Q: The target is the pentacotripeptide-repeat region of a PRORP domain-containing protein from Selaginella moellendorffii.

Target sequence: MKDLVSWTTMVVALGHGKRSLELFRRMEQEGLEPDTTSLLSVLGACSHEGMLEQGCCFFRSMESDYGITPRQEHYCCLIDILGKSGHTERAEALIQVMPWLADGASWGAFLGACRLHSRVTQGIRAARGLHEVDYDDPASHLLVMDMILHSKN

Starting design, a 70-residue minibinder: MSKKERDEARAAYLRRLAEEAYEHIKDRNPGLAEFAKLFVEVLLMGVENGVSADTANDYIEAYLRHLLRQ

The predicted pose of the binder on its target:
């Protein structure tokens, strides 16, 4: 029977796709508990594949099933999962209540979701958040202007 | 004070702040000064087209205050 390090390494090596999810489920069947790294990999897979329900389920299980406190990068994945699925209100609420200060990756994921789903007012808030993380990067300003200029109104 | 009056007062304040920021940076970085003017105009156009005034104005103010600190 492979140990946790060997299973985690294989889950990570398979990347953020369906194969890593399948290996993760087999790891659970073998009675091995996941760690923060393998959980990040499966959340990334859910984000990449657009798996809202599975991603939310994995995130909730971190504390309830494994006693693992989600880190900033796990929250970033959940923000991306929620945002890609069109749940931008839930993604924004998460940024506001999570126990970590949102970083550029988190604000960037939320801004991208707002752009994808034409949520202009939320996108402006996301761009302000991104601007406050890196005041000298013009990307947030350009993306906001693009959203406004291409909005239906 | 009505919401319309509050919005108009804030818009006047932000126009003054934009003028200060423009004057502050135009000699050192005329390209950035022109970009800042365009950015403010686009955000204000968004408000006219239904974007939340409070949301847009908060971002405008944060950006202009950052420019004034440079």
């Amino acid at each position: 029977m492979k140990d946790l390090v060997s299973w985690t390494t294989m889950v990570v090596a398979l990347g953020h796709g369906k194969r890593s999810l399948e290996l993760f489920r087999r790891m659970e069947q073998e009675g091995l508990e996941p760690d923060t790294t393998s959980l990040l990999s499966v959340l990334g897979a859910c984000s990449h594949e657009g798996m809202l329900e599975q991603g939310c389920c994995f995130f909730r299980s971190m504390e309830s099933d494994y006693g693992i406190t989600p880190r900033q990068e796990h929250y970033c994945c959940l923000i991306d999962i929620l945002g890609k699925s069109g749940h931008t209100e839930r993604a924004e609420a998460l940024i506001q209540v999570m126990p970590w200060l949102a970083d550029g990756a988190s604000w960037g994921a939320f801004l991208g979701a707002c752009r994808l789903h034409s949520r202009v007012t939320q996108g402006i808030r996301a761009a302000r958040g991104l601007h406050e993380v890196d005041y000298d990067d013009p990307a947030s300003h350009l993306l906001v202007m693009d959203m406004i200029l291409h909005s239906k109104n | 004070m009505s919401k319309k009056e509050r919005d108009e007062a804030r818009a006047a304040y932000l126009r003054r702040l934009a003028e200060e920021a423009y004057e502050h940076i135009k000699d050192r970085n005329p390209g950035l000064a022109e970009f800042a003017k365009l950015f403010v105009e686009v955000l204000l156009m968004g408000v006219e087209n239904g974007v939340s005034a409070d949301t847009a104005n908060d971002y405008i103010e944060a950006y202009l205050r950052h420019l004034l600190r440079q």

How does the binder sit?

A: Every structure and binding outcome here is a computed prediction, with nothing measured in an assay. The binder's second helix lays Phe35, Phe39, Val42, Leu43 and Met45 along a largely hydrophobic target surface running from His141 to Leu149. Its loop residues Val51 and Ser52 sit by the target's Val120, Thr121 and Ile124. On its third helix, Tyr59 touches several target side chains and hydrogen-bonds to Ser140 and His141, while Asp58 forms a salt bridge with Arg128. Residues numbered above 70 always belong to the target.

Q: The first trial is L38R/A62S. Is this variant predicted to be a stronger binder?

A: No, weaker. Leu38 on the second helix grazes Met145, and Ala62 on the third grazes Arg128 and His131. The variant cannot be placed reliably, so its contacts are unknown. A charge beside the hydrophobic Met145 may be unwelcome, but this trial cannot separate the two replacements.

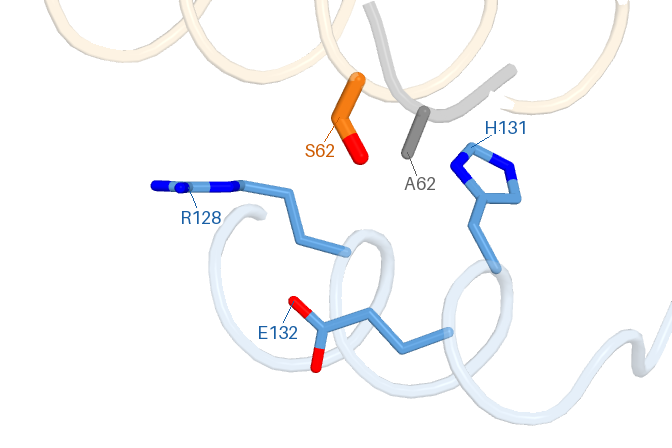
A62S near the target's Arg128, His131 and Glu132, with the old side chain gray, the new one orange and target residues blue. Each close-up shows one of several predicted models, with close polar atoms joined by dashes; the text counts only contacts that most of the models share.

Q: Does F39D/N49M retain, exceed or fall short of the running best's predicted binding?

A: It falls short, and its position on the target is uncertain. Phe39 rests against His141 and Met145, while Asn49 only brushes Asn153. Trading an aromatic ring for a short, charged side chain plausibly removes hydrophobic contact, though N49M could contribute. The starting design remains the running best.

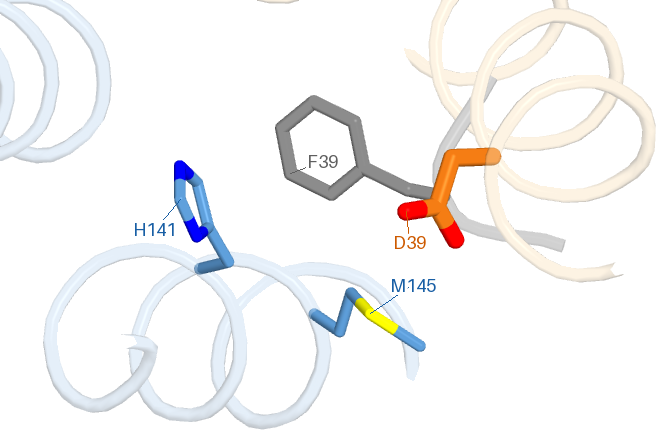
F39D by the target's His141 and Met145, with the variant laid onto the earlier design's pose.

Q: Is predicted binding preserved, improved or reduced following M45Q/T55D?

A: Greatly improved, and both replacements carry forward. Thr55, on the third helix, lies against Thr121 and Ile124. Asp55 keeps the Thr121 contact and forms a salt bridge with Arg125, while nearby Asp58 gains packing against Arg128. Gln45 only skims Leu149, where Met45 sits snugly, and Tyr59 loses its contacts with His131 and Ser140. The new charge pair is the likeliest source of the gain, though the replacements come together.

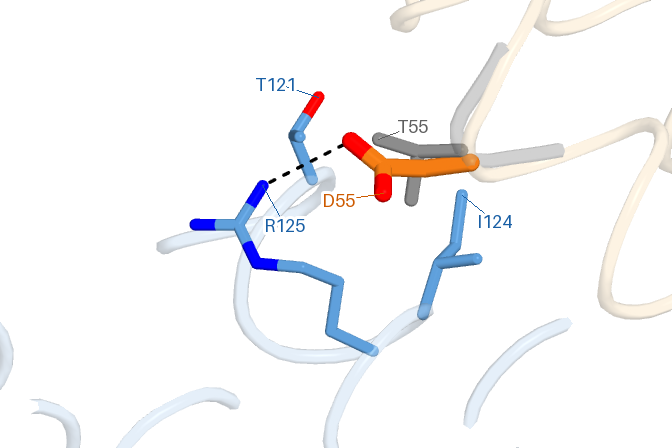
T55D with the target's Thr121, Ile124 and Arg125.

Q: Is the modelled effect of L43M on affinity positive, negative or null?

A: Negative. In the running best, Leu43 contacts Ile148, and Met43 reaches both Val144 and Ile148. Phe39 also gains Val144 and Tyr59 recovers His131 and Ser140, while Asp55 loses Thr121. These contacts do not explain the decline. Perhaps branched leucine fits better than flexible methionine.

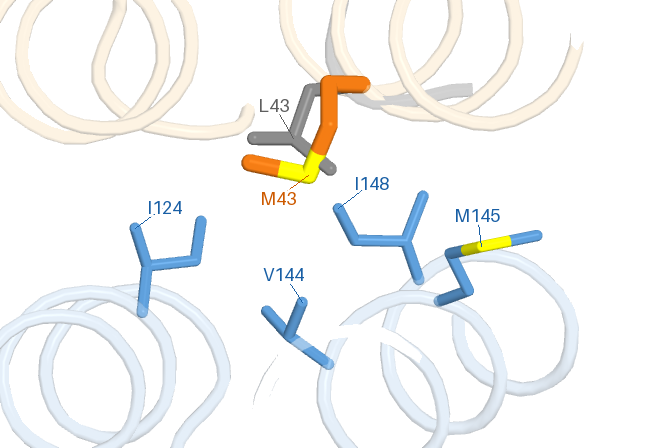
L43M among the target's Ile124, Val144, Met145 and Ile148.

Q: Is the V42Y variant expected to bind more strongly?

A: No, far more weakly. Val42 nestles among Met145, Ile148 and Leu149, in the middle of the second helix's hydrophobic contact. With tyrosine there, no dependable arrangement of the complex emerges. The large ring probably cannot fit the space that valine fills.

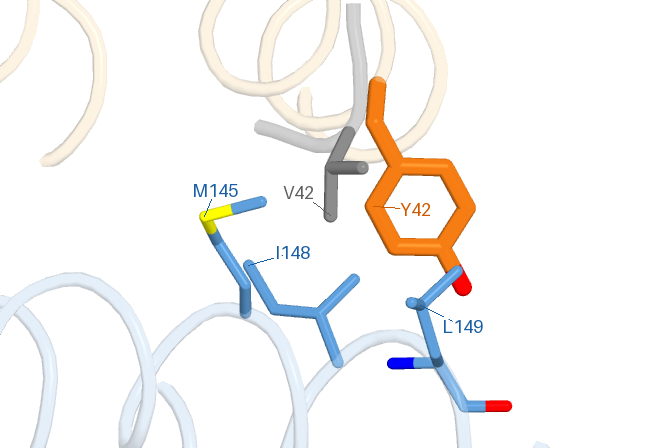
V42Y by the target's Met145, Ile148 and Leu149, with the variant laid onto the earlier design's pose.

Q: In the predictions, does F35I/V42L retain, exceed or fall short of the running best's binding?

A: It falls far short, again without a trustworthy placement. Phe35 covers His141, Leu142 and Met145, and isoleucine offers a smaller surface with no flat ring. Leucine at 42 adds length among Met145, Ile148 and Leu149. Both replacements remain hydrophobic, which suggests that shape matters, but either could be responsible.

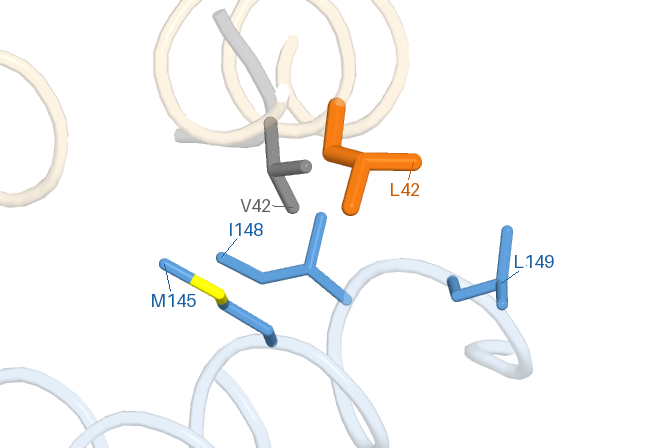
V42L with the target's Met145, Ile148 and Leu149.

Q: Following L44F/A62S, is computed binding preserved, improved or reduced?

A: Improved, so both join the running best. Ala62 makes only glancing contact with Arg128, His131 and Glu132, whereas the Ser62 hydroxyl hydrogen-bonds to Glu132. Tyr59 regains His131 and bonds to both the side chain and backbone of Ser140, although Asp55 loses Thr121. Neither leucine nor phenylalanine at 44, on the second helix, touches the target consistently. Serine offers the more direct explanation, but Phe44 could act through the binder's own fold.

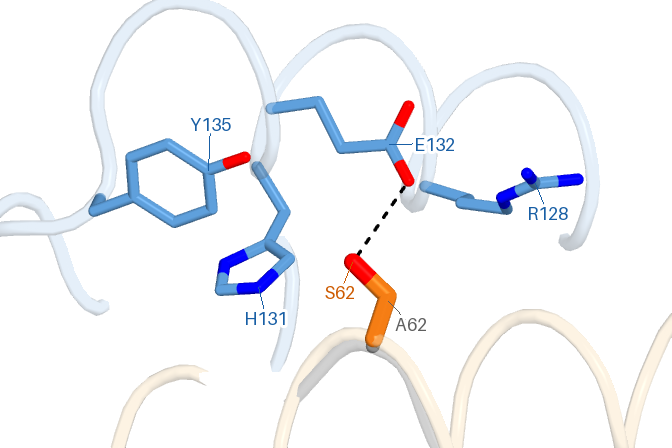
A62S with the target's Arg128, His131, Glu132 and Tyr135.

Q: Does F35W/N49S have a positive, negative or null effect on predicted affinity?

A: Strongly negative, and the variant's placement is unresolved. Asn49 has no lasting target contact in the running best, so suspicion falls on Phe35 and its seat against His141, Leu142 and Met145. Tryptophan may be too broad for that seat, although N49S is not ruled out.

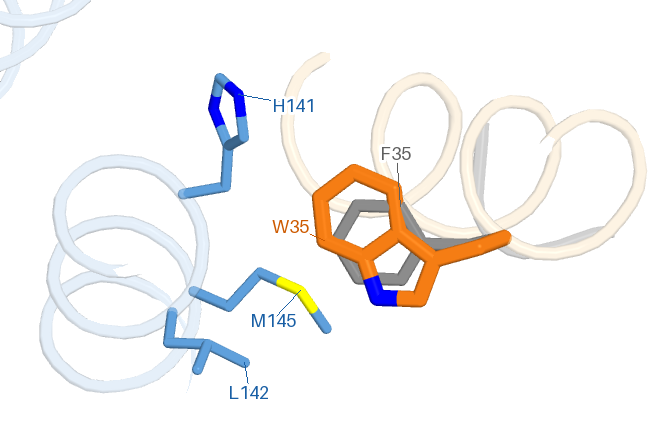
F35W with the target's His141, Leu142 and Met145.

Q: Is L43M/D55I a stronger binder in the model?

A: No, a much weaker one. Ile55 touches Thr121, Ile124 and Arg125 but cannot make aspartate's salt bridge. Met43 contacts Val144 in place of Ile148. Leu38 also loses Met145, Asp58 loses its packing against Arg128, and Tyr59 loses its bond to the Ser140 backbone. L43M alone is unfavorable in an earlier design, but the steeper drop here suggests that the charge at 55 matters too.

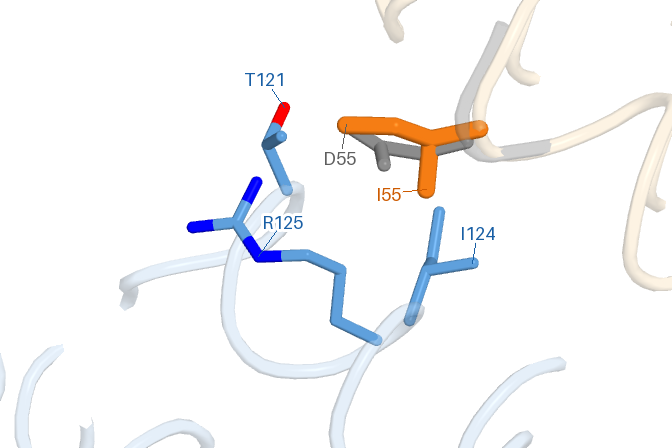
D55I with the target's Thr121, Ile124 and Arg125.

Q: Does K37R/H66R retain, exceed or fall short of the computed binding of the running best?

A: It falls short. Position 37, on the second helix, has no regular target contact with either side chain. Arg66, late in the third helix, meets His131 and Tyr135 just as His66 does, but Tyr59 loses its bond to the Ser140 backbone. Histidine's compact ring may suit those two target rings better, though K37R shares the uncertainty.

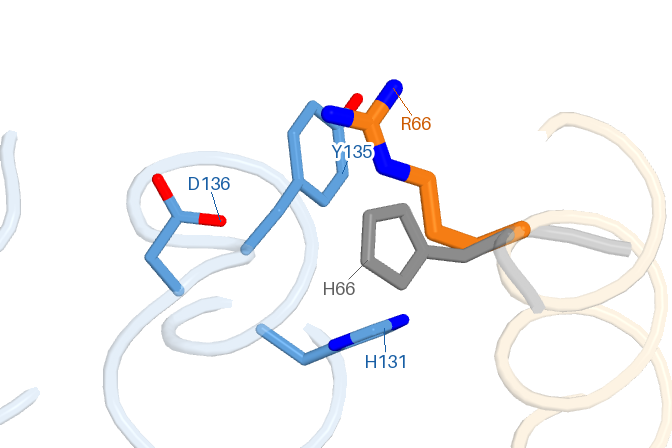
H66R with the target's His131, Tyr135 and Asp136.

Q: Is expected binding preserved, improved or reduced following Q45M?

A: Preserved, and the running best keeps Gln45. Restoring methionine turns a faint contact with Leu149 into packing against Leu149 and Lys152, with no clear benefit. The position seems tolerant of either residue, which points to T55D as the main source of the earlier M45Q/T55D gain.

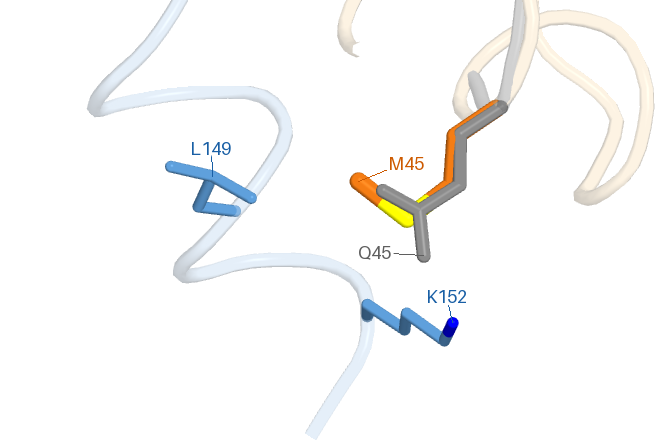
Q45M with the target's Leu149 and Lys152.

Q: Is the predicted effect of S52T on affinity positive, negative or null?

A: Sharply negative. In this design the loop residue only brushes Thr121, whether it is serine or threonine, so the contacts offer no explanation. The extra methyl group might disturb the turn into the binder's third helix.

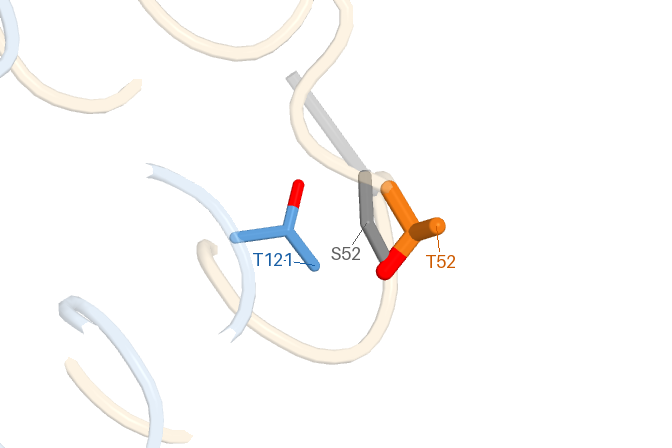
S52T beside the target's Thr121.

Q: Is the Y63R/R69K variant predicted to bind more tightly?

A: No, much less tightly, and the model cannot settle where it sits. Tyr63, on the third helix, leans against His141, as do Phe35, Phe39 and Tyr59. Arginine would put a flexible, charged side chain into that aromatic cluster. This seems more disruptive than the conservative change at Arg69, which just grazes Tyr135, but neither is tried alone.

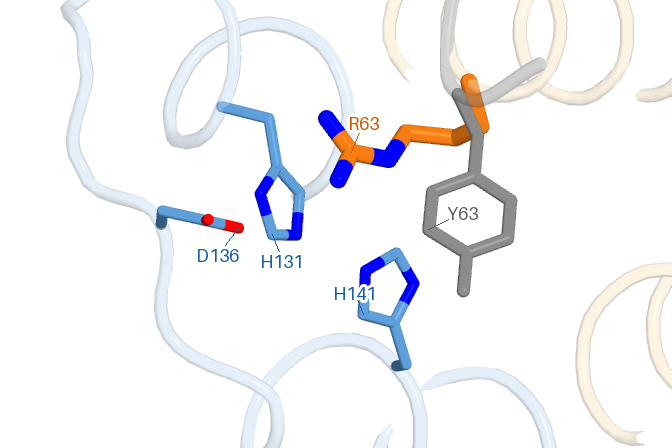
Y63R with the target's His131, Asp136 and His141.

Q: Does V42M retain, exceed or fall short of the running best's modelled binding?

A: It falls far short. Met42 keeps Met145 and Leu149 but loses valine's contact with Ile148. Tyrosine, leucine and methionine all extend farther than valine, and every variant carrying one here fares much worse, although leucine comes paired with F35I. The site appears to need a short hydrophobic side chain.

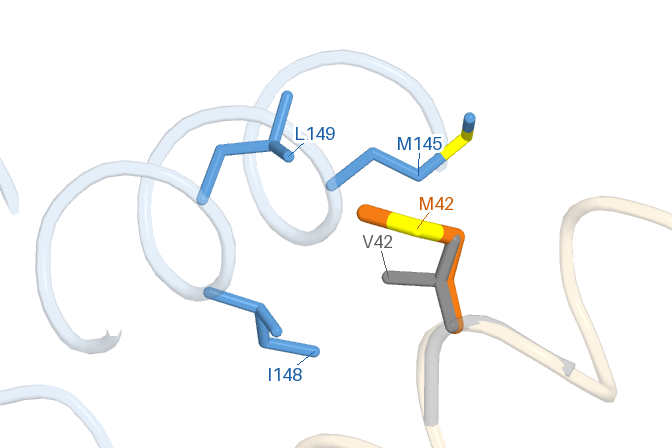
V42M with the target's Met145, Ile148 and Leu149.

Q: Is predicted binding preserved, improved or reduced following V51A?

A: Improved, and Ala51 enters the running best. Val51 presses against Ile124, while alanine only lightly touches Val120, Thr121 and Ile124. The gains appear elsewhere: Leu43 reaches Ile124, Ser52 settles against Thr121, and His66 hydrogen-bonds to the Tyr135 backbone. Less bulk in the loop may let both helices seat more closely.

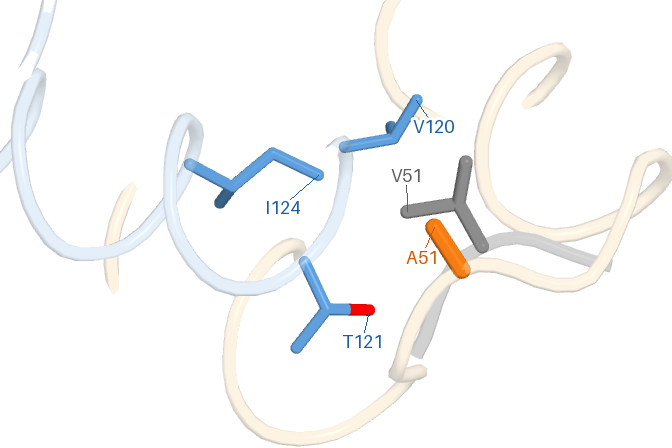
V51A with the target's Val120, Thr121 and Ile124.

Q: Is the computed effect of L38R on affinity positive, negative or null?

A: Strongly negative. Leu38 now lies firmly against Met145, whereas Arg38 only skims Met145 and Leu149, and His66 loses its bond to the Tyr135 backbone. A charged side chain probably suits this hydrophobic patch poorly. That also makes L38R the likelier cause of the L38R/A62S decline.

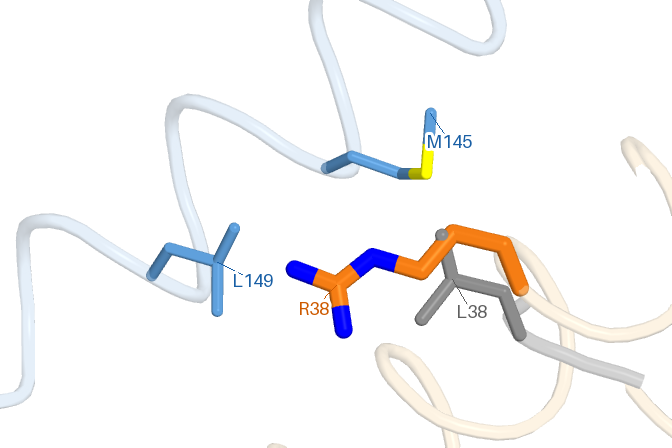
L38R with the target's Met145 and Leu149.

Q: Which design is best overall?

A: The one carrying L44F/M45Q/V51A/T55D/A62S. It is predicted to bind far better than the starting design, with a confidently modelled interface.

Final sequence: MSKKERDEARAAYLRRLAEEAYEHIKDRNPGLAEFAKLFVEVLFQGVENGASADDANDYIESYLRHLLRQ

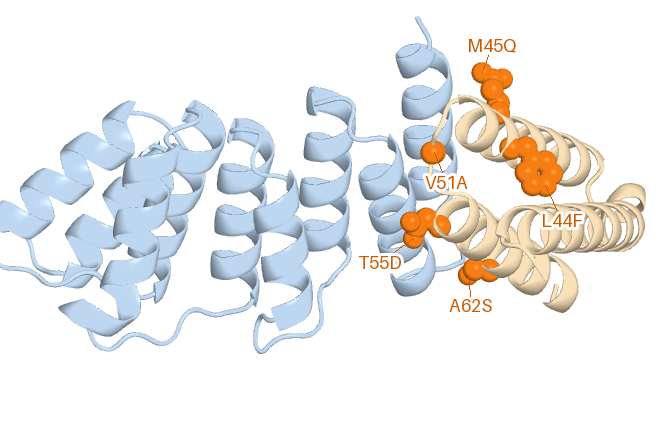
The whole final complex, with the target pale blue, the binder pale orange and the side chains that differ from the start as orange spheres.

Q: What does this target want from a binder?

A: The predictions favor a closely fitted hydrophobic face on the binder's second helix. Phe35 and Phe39 cover the target's His141 and Met145, Leu38 adds to the Met145 contact, a short Val42 fits among Met145, Ile148 and Leu149, and Leu43 meets Ile124 and Ile148. In the loop, they favor small residues, Ala51 and Ser52.

On the third helix, they favor polar partners and rings: Asp55 pairing with Arg125, Ser62 bonding to Glu132, Tyr63 against His141, and His66 beside His131 and Tyr135. Tyr59 has the widest contacts and bonds to Ser140 and His141, though it is never varied. Position 45 accepts glutamine or methionine, and the contribution of Phe44 is unresolved.

The predictions argue against larger side chains at 42, arginine at 38, methionine at 43 and threonine at 52. Paired replacements also caution, less conclusively, against changing the rings at 35, 39, 63 and 66 or removing the negative charge at 55.